# A helical minibinder on the sheet of an AtuA-like ferredoxin fold

The binder covered a face built mainly from β-strands, with a short helical turn at one edge, on an AtuA-like ferredoxin-fold domain-containing protein from Actinomycetes. All structures and binding effects described here came from computation, not measurement.

Target sequence: MHPGRGVGARSGDKGSDANVGVWARSDHAYAALRGWLTTERFTQLLPETAGLDVERYELPNLRAVNFVVRGLLAGNLVDPQAKGLGERLRARIAESA

Starting binder sequence: DEEEEEEDDDEVKAEIEGMMPKISEFFKRVLAFRDLDDVEEVEERSKNFIAAFVDQLKNPKLKLMIANLLRARLADELEEAEEEEQ

Here is the predicted structure of the unmutated complex.
Amino acid sequence: MHPGRGVGARSGDKGSDANVGVWARSDHAYAALRGWLTTERFTQLLPETAGLDVERYELPNLRAVNFVVRGLLAGNLVDPQAKGLGERLRARIAESA
Amino acid sequence: DEEEEEEDDDEVKAEIEGMMPKISEFFKRVLAFRDLDDVEEVEERSKNFIAAFVDQLKNPKLKLMIANLLRARLADELEEAEEEEQ
Repeated sequence: MHPGRGVGARSGDKGSDANVGVWARSDHAYAALRGWLTTERFTQLLPETAGLDVERYELPNLRAVNFVVRGLLAGNLVDPQAKGLGERLRARIAESA
Repeated sequence: DEEEEEEDDDEVKAEIEGMMPKISEFFKRVLAFRDLDDVEEVEERSKNFIAAFVDQLKNPKLKLMIANLLRARLADELEEAEEEEQ
């Protein structure tokens, strides 16, 4: 079940790793988000993360799922768009509704 | 054992589970700051409260996750409040 177009997302980085958080604005939407946004779906939506170690964490009391992508930023192989990773994910989730 | 990464992952998950009640209380308190009339005071109190909460966490990955999410959630909630007033 798709979580709806109203989810939020934001990315950050520390060293070579990218941190991407996604949250819902209701309990119902969070239940859908938690089931829909698997690690596999995450890498399909952000192909630059495919083949990397992607860690997934659920934070239900924040209605959020957070991904840590290990090594995405190593050697600057990932372009300056790493800052926009969260916004791209949010947009692609919304477009898939 | 090849499970060191899994153990780190398990440690993060365990810390998340142990901190869930505090995270819930924190979230309620941050949301209550929206009742203040002064946006600058809301931002200052929220920043200080987030920093103090993050300092209690042990795992560096969790510190980053929580700081990022709380800042984003607060900004999102403030935007929603403004839209409803207009």

The binder's first helix ran past target Y57 to N61 and L62 in the turn. Its third helix crossed the sheet from target E55, over G21, to W23 and the loop residue R25. Each variant was built on the current lead, initially the starting design, and compared with it. Substitutions always refer to the binder.

## K13S + I66A + A72L

K13S + I66A + A72L was predicted to destabilize the complex severely, leaving no reliable binding geometry. Binder K13 had rested against target Y57, binder I66 had grazed target L59 and L62, and binder A72 had met target R10 and W23. Either shortening the first two side chains or enlarging the third could have spoiled the fit.

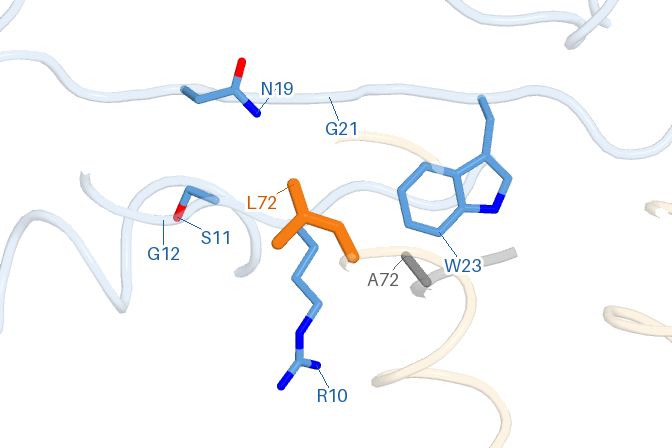
A72L near target R10, G21 and W23, with the old side chain gray, the new one orange and target residues blue. Dashes in these pictures mark polar contacts in a single prediction; the text counts only contacts that most of the models share.

## I23H + I66V + E80P

I23H + I66V + E80P was expected to leave binding about unchanged, so the lead stayed. In helix 1, histidine traded isoleucine's contact with target L62 for hydrogen bonds to target N61 and R63, while binder V66 settled against target L62. Proline removed the salt bridge to target R25. Gains and losses may have balanced.

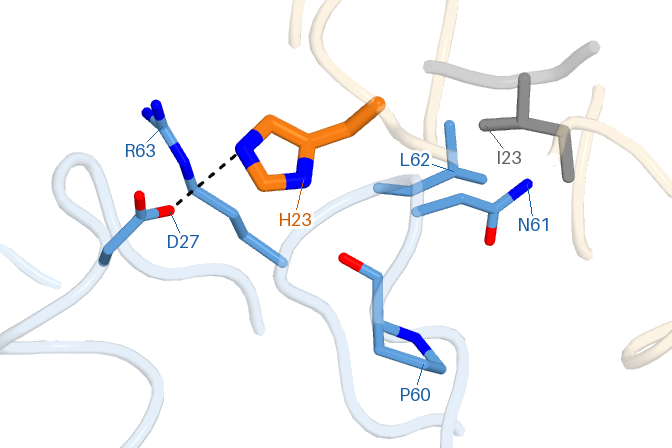
I23H near target N61, L62 and R63, with the old binder overlaid on the new pose.

## V12I + N68L + L70Q

For V12I + N68L + L70Q, the predicted effect was strongly negative, and the binder could not be placed with confidence. Binder V12 had touched target Y57, and binder N68 had skimmed the sheet near target G12 and G21. Glutamine replaced a leucine that had met target L62, plausibly a poor exchange beside a hydrophobic partner.

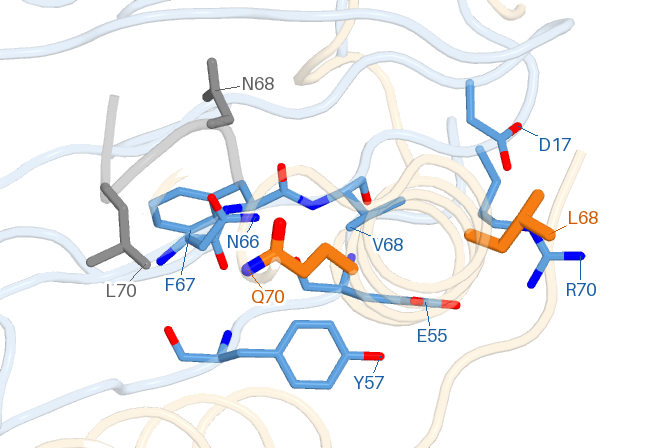
N68L and L70Q, overlaid on the earlier design's pose, with target Y57, N66 and V68.

## K13L + K61I

K13L + K61I was predicted to weaken binding greatly, with no dependable pose. Binder K13 had lain against target Y57, and binder K61, in helix 3, had formed a salt bridge with target E55. Lysine offers both a flexible hydrocarbon stem and a charged tip, a combination neither branched replacement could supply.

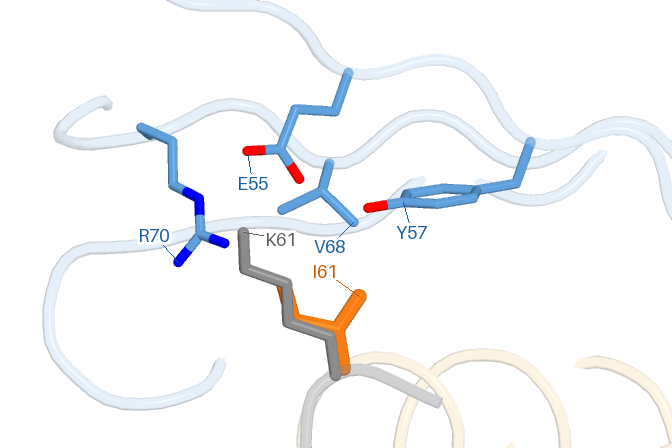
K61I with target E55, Y57, V68 and R70.

## K61E + M65R

K61E + M65R was expected to hurt badly, and its docking was uncertain. Glutamate reversed the charge that had paired with target E55. Arginine put a charge where methionine had fitted against target Y57 and N66, and the cost of burying it may have added to the damage.

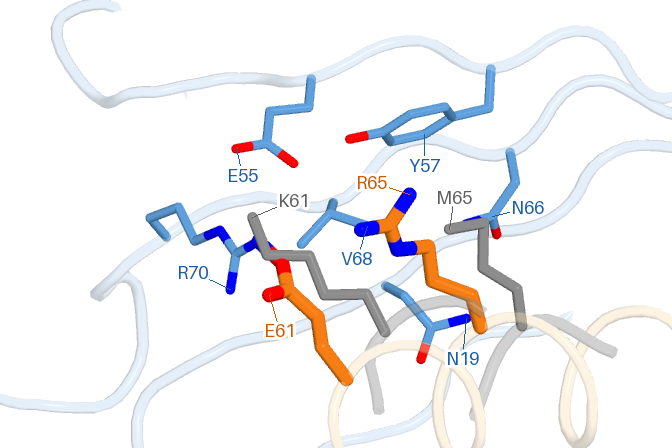
K61E and M65R with target E55, Y57, N66 and R70.

## F27W + L69R

A large destabilization was predicted for F27W + L69R, which had no well-defined bound position. Binder F27 had leaned on target L62, while binder L69 had sat among target G21, L59, L62 and A64. That nonpolar patch offered no obvious partner for arginine's charge, though the bulkier tryptophan may also have interfered.

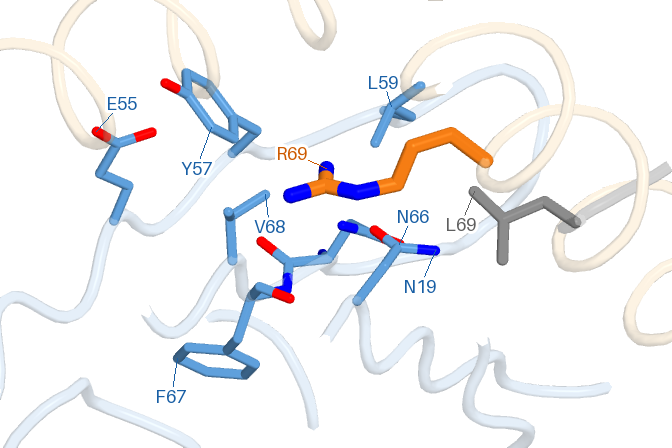
L69R, overlaid on the earlier design's pose, with target Y57, L59 and N66.

## F27M + A72K

F27M + A72K was predicted to weaken binding sharply, and no trustworthy arrangement emerged. Methionine removed an aromatic ring from beside target L62. Lysine placed a long, positive side chain where alanine had met target R10 and W23, possibly causing both crowding and repulsion.

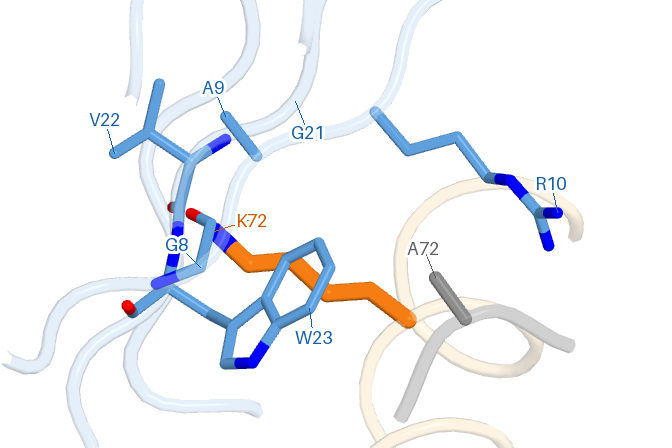
A72K, overlaid on the earlier design's pose, with target R10, G21 and W23.

## K61D + E80L

The predicted effect of K61D + E80L was negative, and the starting design remained the lead. Aspartate exchanged the salt bridge to target E55 for one to target R70, but also approached the like-charged target D17. Leucine lost the bridge to target R25. Since E80P had been tolerated in another combination, position 61 was the likelier cause.

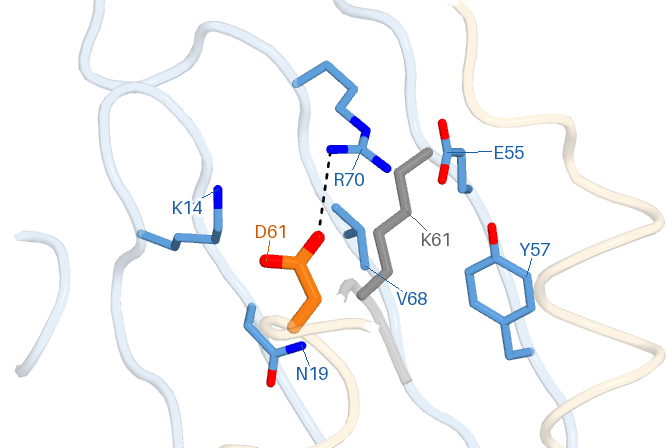
K61D with target K14, N19, E55 and R70.

## D9P + M65I + R73M

D9P + M65I + R73M was predicted to stabilize the complex and became the current lead. Proline, early in helix 1 where its ring is easily accommodated, gave up a hydrogen bond to target Y57 but nestled against both Y57 and E55. Isoleucine preserved the contacts with target Y57 and N66.

Methionine at binder position 73 stayed against target W23, shedding arginine's hydrogen bond to the target L62 backbone and its proximity to the positive target R63. Better nonpolar packing and less repulsion may have outweighed the lost hydrogen bonds, but no substitution could be credited alone.

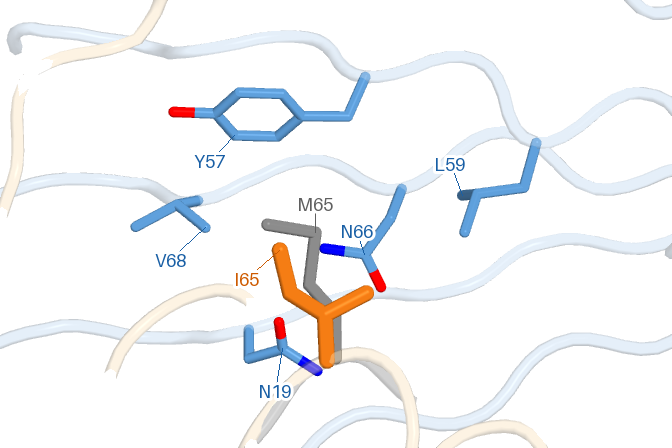
M65I with target Y57, L59, N66 and V68.

## E7D + L64N + L69M

E7D + L64N + L69M was expected to hurt substantially. Binder D7 retained a salt bridge to target R70 but neared the acidic target E55, and binder N64 still touched target K14 with a more polar side chain. Methionine shifted position 69 from target W23 and A64 toward G21, L59 and N66, suggesting that hydrophobicity alone did not reproduce leucine's fit.

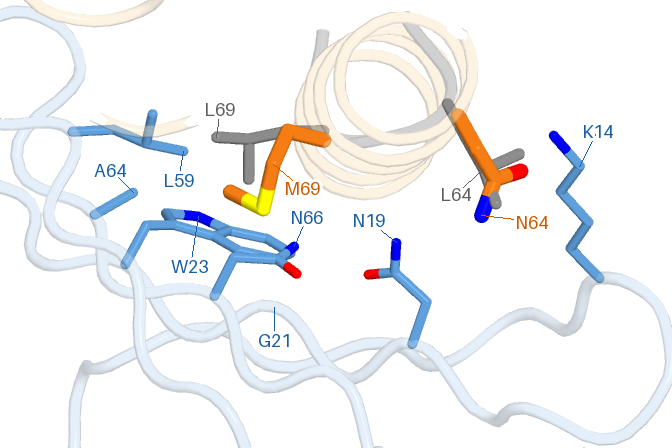
L69M and L64N with target K14, G21, W23, L59 and A64.

## S24G + N48R

S24G + N48R was predicted to strengthen binding, and both substitutions were carried into the new lead. Serine had pressed against target N61, whereas glycine only brushed it and L62. Position 48, in helix 2, had no persistent target contact before or after.

Elsewhere, binder M20 gained contact with target P60, binder L69 with target G21, and binder E6 formed a salt bridge to target R70. Removing the serine side chain may have let the helices settle, although an indirect contribution from N48R remained possible.

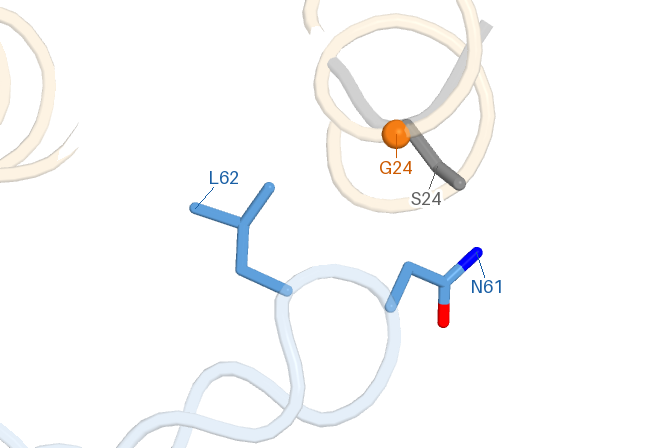
S24G with target N61 and L62.

## I23V + L69F + A72F

I23V + L69F + A72F was predicted to destabilize the complex heavily, with no credible pose. Valine shortened a side chain that had reached target L62. The phenylalanines replaced residues on successive turns of helix 3 that had fitted around target W23, where two added rings probably demanded too much room.

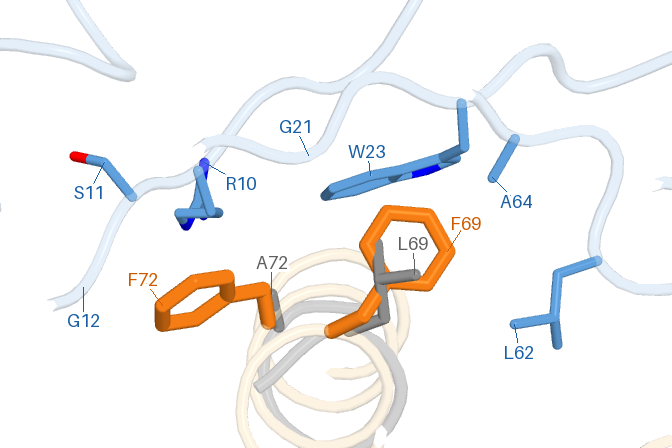
L69F and A72F with target R10, G21, W23 and A64.

## M20Q + F49E + D76E

M20Q + F49E + D76E had a strongly negative predicted effect. Methionine had spanned target L59 through L62, but the polar glutamine reached only N61. Binder E76 hydrogen-bonded to target W23 and lost the salt bridge to R25. Position 49 lay outside the interface, though a charge there might have disturbed the binder's own fold.

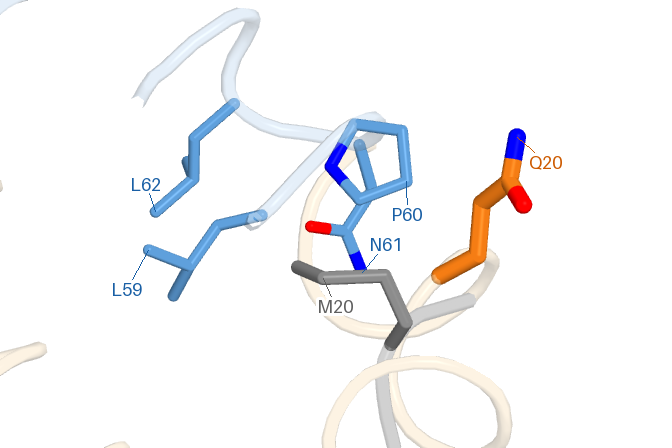
M20Q with target L59, P60, N61 and L62.

## I66V + D76W

I66V + D76W was expected to hurt binding. Valine only grazed target L59. Tryptophan lay against target G8, W23 and R25 but could not keep aspartate's salt bridge to R25. With I66V tolerated in an earlier combination, the lost charge pair was the more plausible explanation.

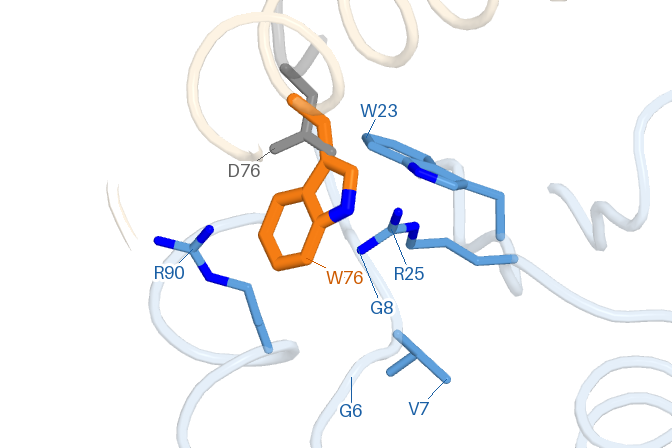
D76W with target G8, W23 and R25.

## E6I + A72G

The predicted effect of E6I + A72G was roughly neutral, and neither substitution was kept. Isoleucine removed the salt bridge from the binder's N-terminal loop to target R70. Glycine reduced contact with target R10 and W23, while binder N68 gained hydrogen bonds to target R10, perhaps in compensation.

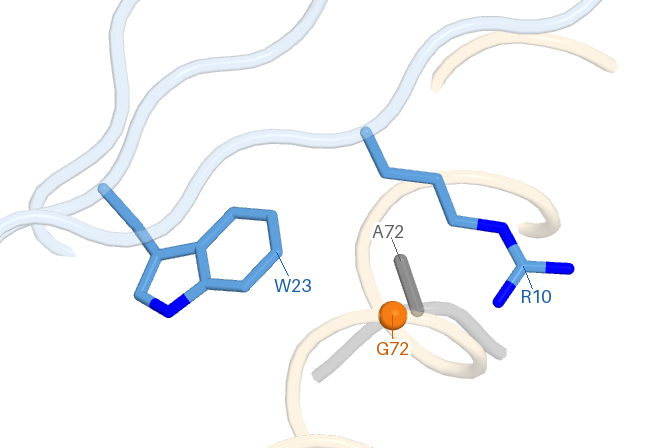
A72G with target R10 and W23.

## E6Q + K13V + L69Q

E6Q + K13V + L69Q was predicted to weaken binding considerably. Binder Q6 lost the bridge to target R70, while binder V13 still touched target Y57. Binder Q69 hydrogen-bonded to target N66 but left G21 and W23. A polar amide probably suited this hydrophobic site poorly, though K13V may have shared the cost.

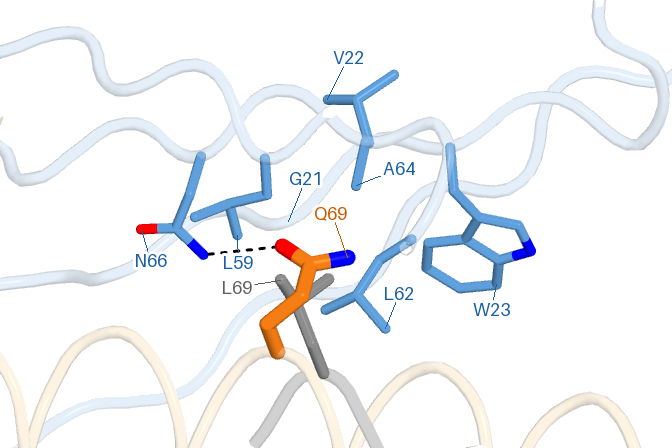
L69Q with target G21, W23, L59, A64 and N66.

## A72V + M73I

A72V + M73I was predicted to destabilize the complex. Valine retained the contacts with target R10 and W23, while isoleucine kept target W23 but lost L62. Both are β-branched, and their bulk near the backbone may have fitted less well than a small alanine and a flexible methionine.

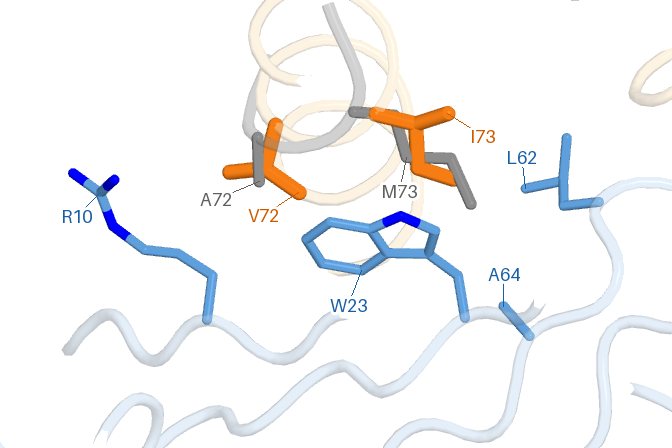
A72V and M73I with target R10, W23, L62 and A64.

## E6Q + E80Q

E6Q + E80Q was expected to make little difference and was not adopted. Neutralizing the glutamates removed their salt bridges to target R70 and R25, respectively. These pairs lay at the rim of the interface, where competition from water probably limited their value.

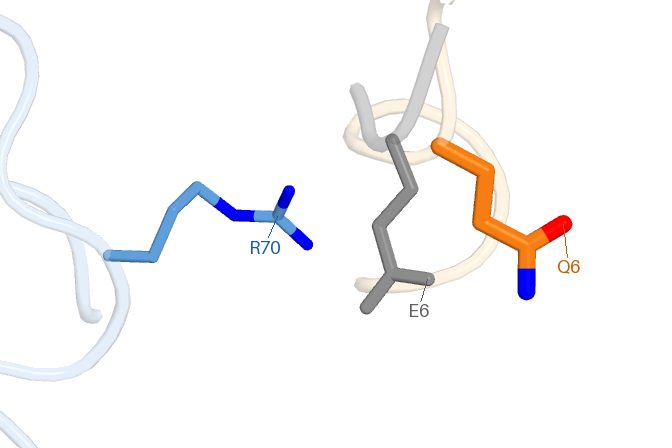
E6Q with target R70.

## The resulting design

The best design combined D9P + M65I + R73M with S24G + N48R. It had a confidently modelled interface and was predicted to bind far more strongly than the starting design.

Final binder sequence: DEEEEEEDPDEVKAEIEGMMPKIGEFFKRVLAFRDLDDVEEVEERSKRFIAAFVDQLKNPKLKLIIANLLRAMLADELEEAEEEEQ

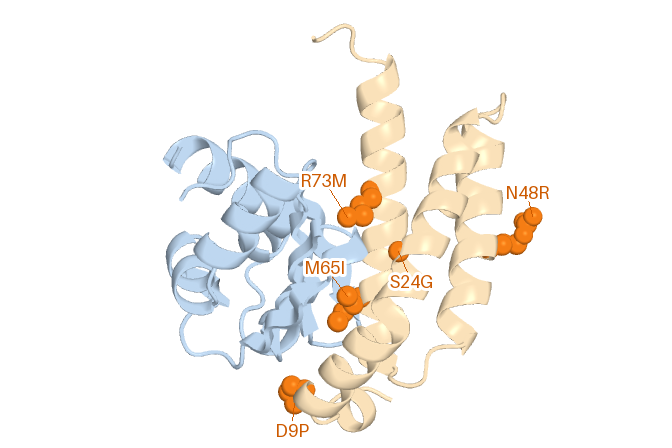
The whole final complex, with the target pale blue, the binder pale orange and side chains that differ from the start as orange spheres.

## What the predictions favor against this target

The predictions favored largely nonpolar coverage of three target sites. Target Y57 was surrounded by binder P9, V12, I16, I65 and the stems of K13 and K61. The target stretch from L59 to L62 took binder M20, I23, F27 and L70, with glycine at position 24. Around target W23, the preferred set was leucine at binder position 69, alanine or glycine at 72, and methionine at 73.

Among the charge pairs, binder K61 with target E55 and binder D76 with target R25 appeared worth preserving, whereas binder E6 and E80 seemed dispensable.

The changes to avoid were enlarging binder position 72, replacing L69, K13 or K61, and putting polar groups at positions 20, 65 or 70. Because substitutions always came in combinations, these preferences remained inferences, best supported at positions 69 and 72, where several different side chains were tried.